Changing an antibody Fv against an archaeal HotDog domain

The target is a HotDog ACOT-type domain-containing protein from Euryarchaeota, possibly one domain of a longer chain. The site is a stretch of beta sheet with its neighbouring loops and helices.

Target sequence: MSIMDTSAGMAASKFAHREFVTISVDALKFRKPAYQGDLIRTTAKVVWTSPRTAGLHVTSCRMSRSKWEGEEICSGFFFMVAIDDSMKPISIPQFTPNTEEEKLFWNLAKTARDAMK

Starting Fv: VH: QVQLVQSGAEVKETGESLNISCKVSGNSFEIAILSWVRQMPGNGLEWMGRIIVIFDSINYRPSFQGHVTISADKSTSTAYLQWRSLKASDTAMYYCARPPFGGSVSGRGGGYLAIWGQGTMVTVSS VL: EIVMTQSPLTLPVTPGAPASISCRSSQSLLNILINNLLDWYLQKPGQSPQLLIYLASNRFSGVPDRFSGSGSGTDFTLKISRVEAEDVGVYYCMQSIKHTDFGQGTRLEIK

In silico complex, binder last:
């Protein structure tokens, strides 16, 4: 199971205290080369919601061992659905974007979701 | 275990409509991602499109856009492939297929197809 | 559309011998998850296709360990270490990064 998928699931679960399954993944930014032995840090953040779905922005960065600085190598959106023990979709708390950055990412996620059609 | 059970073989004439089905057993239909795959006689496999049921998101291979309709009915746990007007070149075996539970799609794709229906043979005569 | 090219198109193999099938894509199949979205399927005579290998190198549940997948980006290989009679059929590679495209198939035959 990939580190990005695991990070997205953990972030969604912290947001909503539910079990989530990933339905779709879309890249937002072109992936840069990553080499064997690179230290990779992955972060995930809920940026969009619908009644049963969370959209998460996930970023992976190459970390310099000597500088503790990251270079973003890829980012994208994960769309995940909350489910119960019977695998039925269930409602989640809704995210309300307030800052301009939050509104930007909400709209980016919505655009990515709508482009799947 | 999840199974995909397709409707029976069809013998049709050009210009007729057709609706074939793929019933998903178990309780995971709403989170299912379902693809349709065509195999013309003597030929290879050809992906036609897929539906993400929970998102009501339908994407077609461009060559099939406008010729077929993919849909789903949550109340019966059934996906459909429909033609308004059949052509002789629609003679083929049609499979429904999907990723396993926890599988996902990238972009407009169908994901890796772990679960397959038994196929529906469609014969269209002129 | 991503063109998926398999070789050979027909592969006669002596029972017990190894077999190797190549698949080349017109575009890279790596996604954001650092996965190659390339899968391998077998269609035995008269049967539905069955998944063998997903994400280039992972054997699907129940698939014998004589099957292995390798490759990255645009060049991929399916290997069978010792071909058995039950392995007869048509092998397809498939990409799923942009829509979904199958290769043209490789017919494996016992000679």
């Amino acid at each position: 199971m990939s580190i990005m998928d695991t990070s997205a699931g953990m972030a969604a679960s912290k947001f909503a205290h539910r079990e989530f399954v990933t339905i779709s993944v879309d890249a937002l930014k072109f992936r840069k080369p990553a080499y064997q032995g690179d230290l990779i840090r992955t972060t995930a953040k809920v940026v969009w919601t619908s009644p049963r779905t969370a959209g998460l922005h996930v970023t992976s960065c190459r970390m310099s061992r000597s500088k503790w600085e990251g270079e973003e190598i890829c980012s994208g959106f994960f769309f995940m659905v909350a489910i119960d023990d019977s695998m039925k979709p269930i409602s989640i708390p809704q995210f309300t974007p307030n800052t301009e950055e939050e509104k930007l990412f909400w709209n980016l996620a919505k655009t990515a979701r709508d482009a799947m059609k | 275990q999840v199974q995909l059970v397709q409707s029976g073989a069809e013998v049709k004439e050009t210009g007729e409509s057709l609706n074939i089905s793929c019933k998903v057993s178990g309780n995971s239909f709403e989170i299912a991602i379902l693809s349709w795959v065509r195999q013309m006689p003597g030929n290879g496999l050809e992906w036609m499109g897929r539906i993400i049921v929970i998102f009501d998101s339908i994407n077609y291979r461009p060559s099939f856009q406008g010729h077929v309709t993919i849909s789903a009915d949550k109340s019966t746990s059934t996906a459909y492939l429909q033609w308004r007007s059949l052509k002789a070149s629609d003679t083929a075996m049609y499979y429904c297929a999907r990723p396993p539970f926890g599988g996902s799609v990238s972009g407009r794709g169908g994901g890796y197809l772990a679960i397959w229906g038994q196929g529906t043979m469609v014969t269209v005569s002129s | 559309e991503i063109v998926m090219t398999q070789s050979p198109l027909t592969l006669p193999v002596t029972p017990g011998a190894p077999a190797s099938i190549s698949c080349r894509s017109s575009q890279s199949l790596l996604n954001i998850l650092i996965n190659n979205l390339l899968d391998w399927y077998l269609q035995k005579p008269g049967q539905s296709p069955q998944l063998l290998i997903y994400l280039a190198s992972n054997r699907f549940s129940g698939v014998p360990d004589r099957f292995s997948g390798s490759g990255s980006g645009t060049d991929f290989t399916l290997k069978i270490s010792r071909v058995e009679a039950e392995d007869v059929g048509v092998y397809y590679c498939m990409q799923s990064i942009k829509h979904t495209d199958f290769g043209q198939g490789t017919r494996l035959e016992i000679k």

Structures and outcomes alike were computed, so every binding change here is a prediction from a modelled interface, with nothing measured. Numbering is sequential along each chain. Antibody residues carry HC (heavy chain) or LC (light chain), and unlabelled residues are the target's.

At the start, CDR-H3 lay along the strand from V21 to V25, and CDR-H2 sat between the sheet and the helix bearing M116. CDR-H1 reached R52, M87 and P89, while CDR-L1 covered M4, A27 and F78.

Trial 1 combined HC R50L and LC L33M. The arginine had grazed M116, and the leucine had rested on M4, V25 and F78. The result was a large predicted loss. LC M33 kept those partners and added a backbone hydrogen bond to M1, but HC L50 made no steady contact, HC N59 lost its bond to M116, and HC F101 left V21 and I83. The arginine may have supported the surrounding loops.

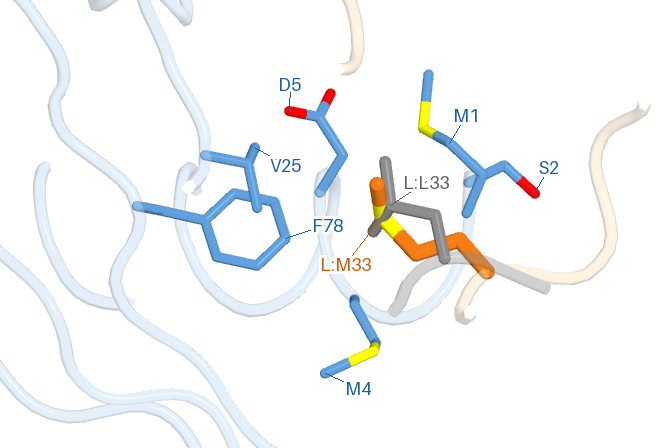
LC L33M near M4, V25 and F78, with the old side chain gray, the new one orange and target residues blue. Here and below, any dashes link polar atoms that lie close in one sampled model; the text follows the consensus of the predictions, so the two can differ.

Trial 2 made HC S104Y and HC V105N in CDR-H3. The serine had touched T22 and I23, while the valine lay against S24 and formed backbone hydrogen bonds with I23 and V25. The modelled interface deteriorated sharply. HC Y104 held only T22, and HC N105 had no lasting contact. Asparagine favors strand geometry less than valine, and tyrosine needs much more room than serine, so either could have undone the pairing.

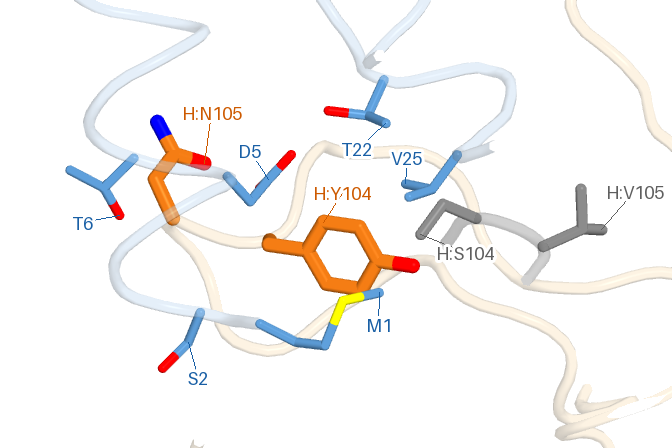
HC S104Y and HC V105N near T22 and V25, with the old binder laid onto the new pose.

Trial 3 tested HC E30H with HC N59Y. The glutamate had formed a salt bridge with R52 and touched P89, and the asparagine had bonded to the M116 backbone. This was predicted to destabilize the complex severely. The model could not place the antibody reliably, so removing polar anchors on both sides of the site is only a plausible explanation.

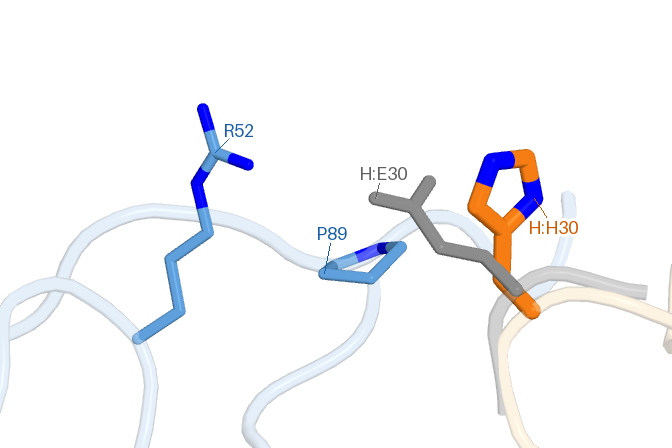
HC E30H with R52 and P89.

Trial 4 brought HC F55W, HC S57A and LC L33R. The phenylalanine had sat among I23, T53, F79, R113 and M116, the serine had bonded to the M116 backbone, and the leucine had covered M4, V25 and F78. A predicted gain made this the current lead. HC W55 kept the old partners, reached S24 and V81, and hydrogen-bonded to T53, suggesting that the pocket suits a larger ring with a donor. HC A57 touched K117, and LC R33 moved toward F30, P33 and C74, bonding to the K32 backbone. Any of these changes could have contributed.

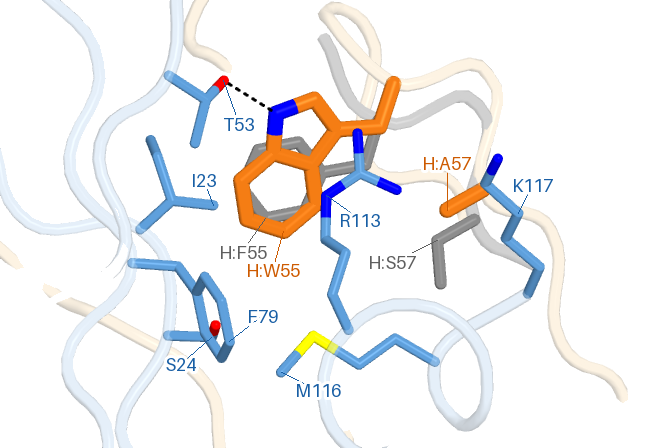
HC F55W and HC S57A among I23, T53, F79, M116 and K117.

Trial 5 changed residues at the margins with HC S28G, HC I58V and HC G102V. These had only brushed M87, K117, and V21 and T22, respectively. Together the changes were expected to hurt. HC G28 and HC V58 stayed peripheral. HC V102 settled against V21 and M87, but HC F101 lost V21 and I83, and HC N27 lost a bond to the S86 backbone. The valine may simply have displaced its neighbour.

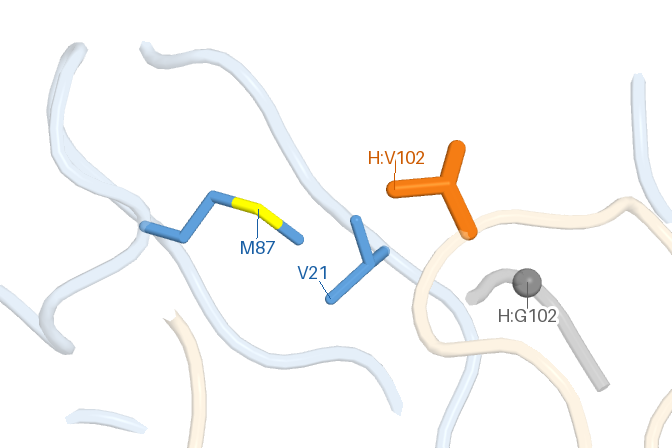
HC G102V beside V21 and M87.

Trial 6 paired HC I54W with HC G102V. The isoleucine had leaned on V81 and P89, and the glycine had skimmed V21 and T22. A large predicted loss followed, with no reliable docking. A second tryptophan next to HC W55 might overcrowd the site, although the glycine change could also be responsible.

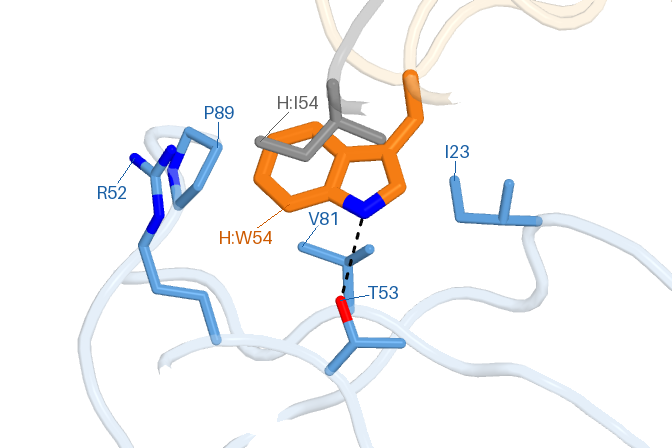
HC I54W near T53, V81 and P89.

Trial 7 tried HC W55F and HC G107P. The tryptophan had filled the pocket around I23 and F79, and the glycine backbone had bonded to D26. The modelled interface deteriorated. HC F55 gave up S24, V81 and the T53 hydrogen bond, while HC P107 touched D26 without bonding. Both changes removed a hydrogen bond donor, which may account for the outcome.

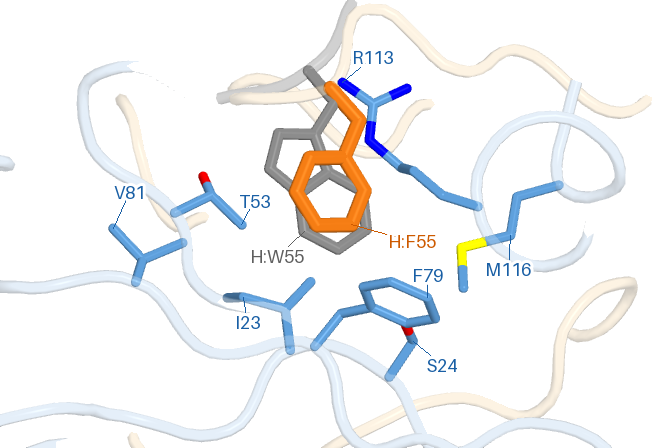
HC W55F among I23, S24, T53, F79 and V81.

Trial 8 made LC N31D and LC N35K in CDR-L1. LC N31 had lightly touched M1, V25, A27 and F30, and LC N35 had rested on M1. The pair was predicted to stabilize the complex and joined the current lead. The new residues made little contact, with LC D31 grazing F30 and LC K35 grazing S2. Elsewhere, HC G107 gained a backbone hydrogen bond with V25 and HC I52 met I23, while LC R33 left F30 and P33. The benefit may have come indirectly, through a reseating of the loops.

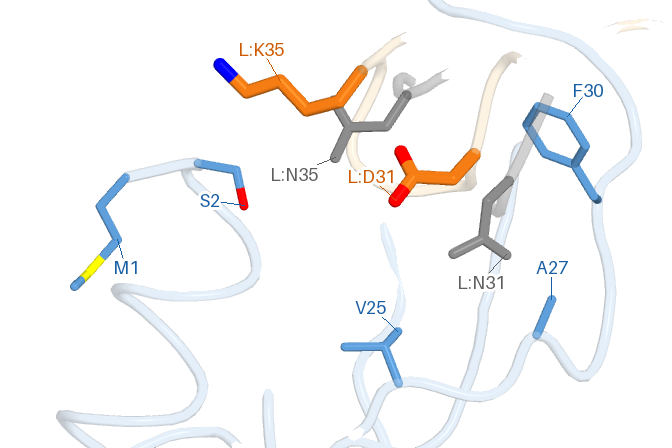
LC N31D and LC N35K near M1, S2 and F30.

Trial 9 combined HC R108K and LC I34G. The arginine had just reached A115, and the isoleucine had lain against P33. The modelled interface improved, and both changes were carried into the current lead. HC K108 remained marginal and LC G34 only brushed R31, but the LC I32 backbone now bonded to R31. Glycine's flexibility may have let CDR-L1 adjust, though its effect was not separated from the lysine's.

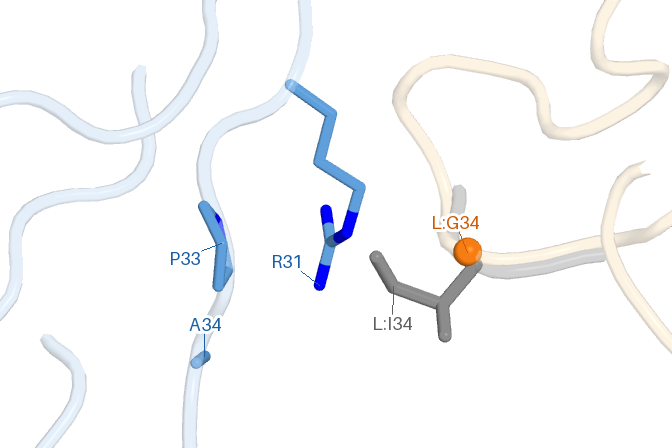
LC I34G near R31, P33 and A34.

Trial 10 introduced HC G102L and HC V105W. The glycine had grazed T22, and the valine had touched S24 while pairing with the I23 and V25 backbone. These changes were expected to hurt badly. HC L102 hardly reached V21, HC W105 found no stable partner, and HC W55 lost S24 and V81. Extra bulk probably kept CDR-H3 from lying along the strand.

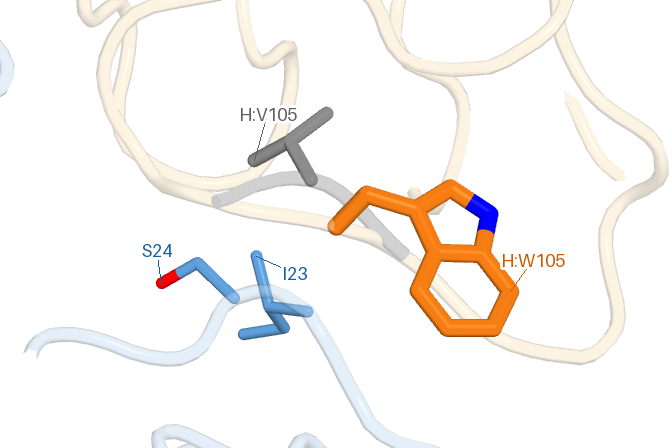
HC V105W beside I23 and S24.

Trial 11 restored two starting residues with HC W55F and LC R33L. The tryptophan had occupied its pocket, and the arginine by then lay on M4 and F78 with a salt bridge to D5. The outcome was a predicted loss. HC F55 again lacked S24, V81 and the T53 bond, and LC L33 kept M4 and F78 but could not pair with D5. The likely lesson is that both positions benefit from a polar group alongside their nonpolar surface.

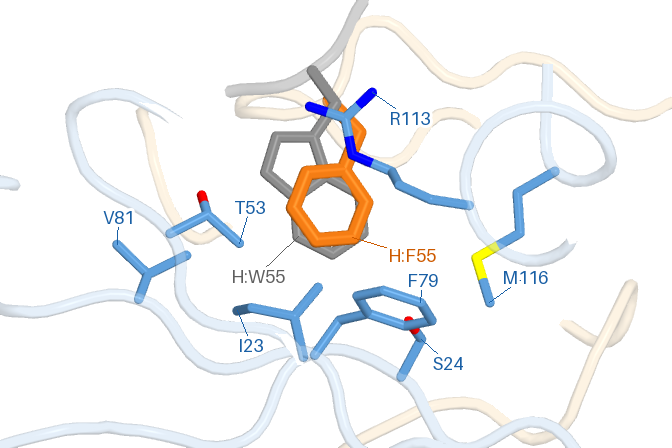
HC W55F with I23, S24, T53, V81 and M116.

Trial 12 tested HC I31F and HC V105T. The isoleucine had touched P89, and the valine had held its place along I23, S24 and V25. The pair was predicted to destabilize the complex greatly. Yet HC T105 preserved the strand pairing, and HC F31 spread across V21, V81, I83, M87, K88 and P89. HC S28 lost M87, HC I33 lost I23, and LC I32 lost its bond to R31, but the contacts do not readily explain so large a drop.

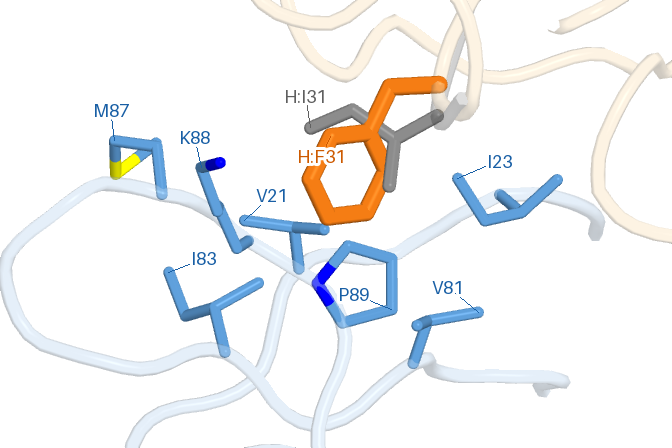
HC I31F among V21, V81, I83, M87 and P89.

Trial 13 added charges with HC A57K and LC G34E. The alanine had nestled against M116 and K117, and the glycine had brushed R31. This gave a predicted loss. HC K57 traded its packing for a bond to the D114 backbone, LC E34 merely grazed A34, and HC R50 lost its bond to the M116 backbone. A long, positive side chain may fit poorly beside K117, and CDR-L1 may have missed its glycine.

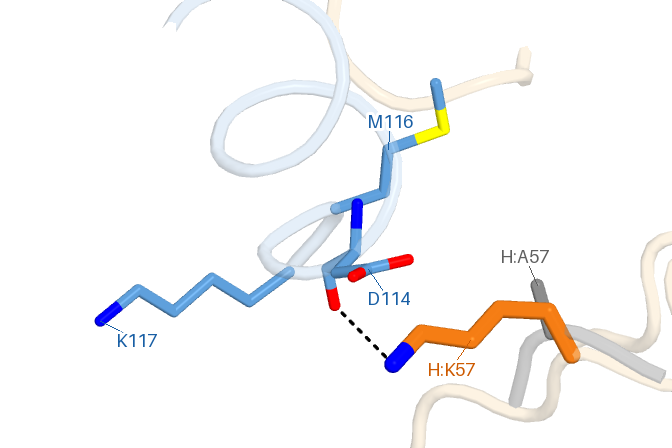
HC A57K near D114, M116 and K117.

Trial 14 made HC E30D and HC S104T. The glutamate had paired with R52 and touched P89, and the serine had contacted T22 and I23. Predicted binding was essentially unchanged, so the current lead stayed. HC D30 kept P89 and switched its salt bridge to K88, while HC T104 kept the serine's partners. Preserving charge and approximate size probably made these changes tolerable.

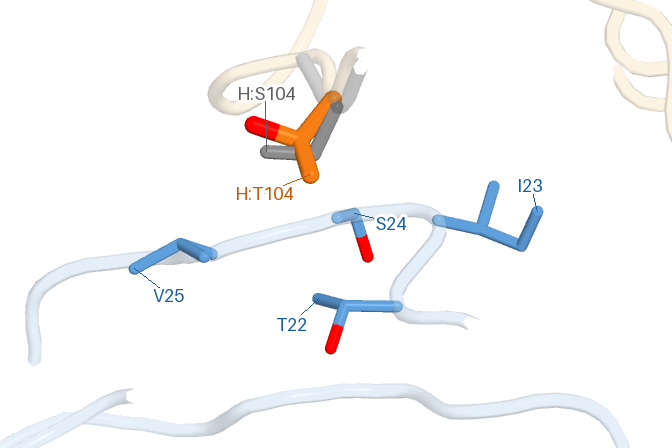
HC S104T along T22, I23, S24 and V25.

The best design was the one from trial 9, a large predicted gain over the start with a confidently modelled interface. It carried HC F55W, HC S57A and HC R108K, together with LC N31D, LC L33R, LC I34G and LC N35K.

Final Fv: VH: QVQLVQSGAEVKETGESLNISCKVSGNSFEIAILSWVRQMPGNGLEWMGRIIVIWDAINYRPSFQGHVTISADKSTSTAYLQWRSLKASDTAMYYCARPPFGGSVSGKGGGYLAIWGQGTMVTVSS VL: EIVMTQSPLTLPVTPGAPASISCRSSQSLLDIRGKNLLDWYLQKPGQSPQLLIYLASNRFSGVPDRFSGSGSGTDFTLKISRVEAEDVGVYYCMQSIKHTDFGQGTRLEIK

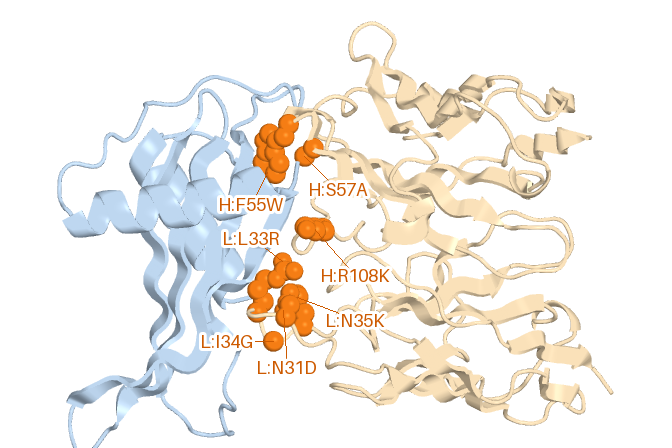
The final complex, with the target pale blue, the binder pale orange and changed side chains as orange spheres.

Because changes always came in groups, the preferences at single positions are inferences. The predictions favored a CDR-H3 paired with the backbone of I23 and V25, using valine at HC 105, glycine at HC 102 and HC 107, and a small residue at HC 104, with HC F101 covering V21, I83 and M87. They favored tryptophan at HC 55 to fill the pocket and bond to T53, isoleucines at HC 31 and HC 54 against P89, and alanine at HC 57 and arginine at HC 50 near M116. An acid at HC 30 suited R52 or K88. On the other flank, they favored LC I32 on the sheet and arginine at LC 33 for M4, F78 and D5, followed by a flexible glycine. By these predictions, a binder should avoid extra bulk along the paired strand, large aromatics at HC 31 or HC 54, and changes that remove its hydrogen bonds and salt bridges.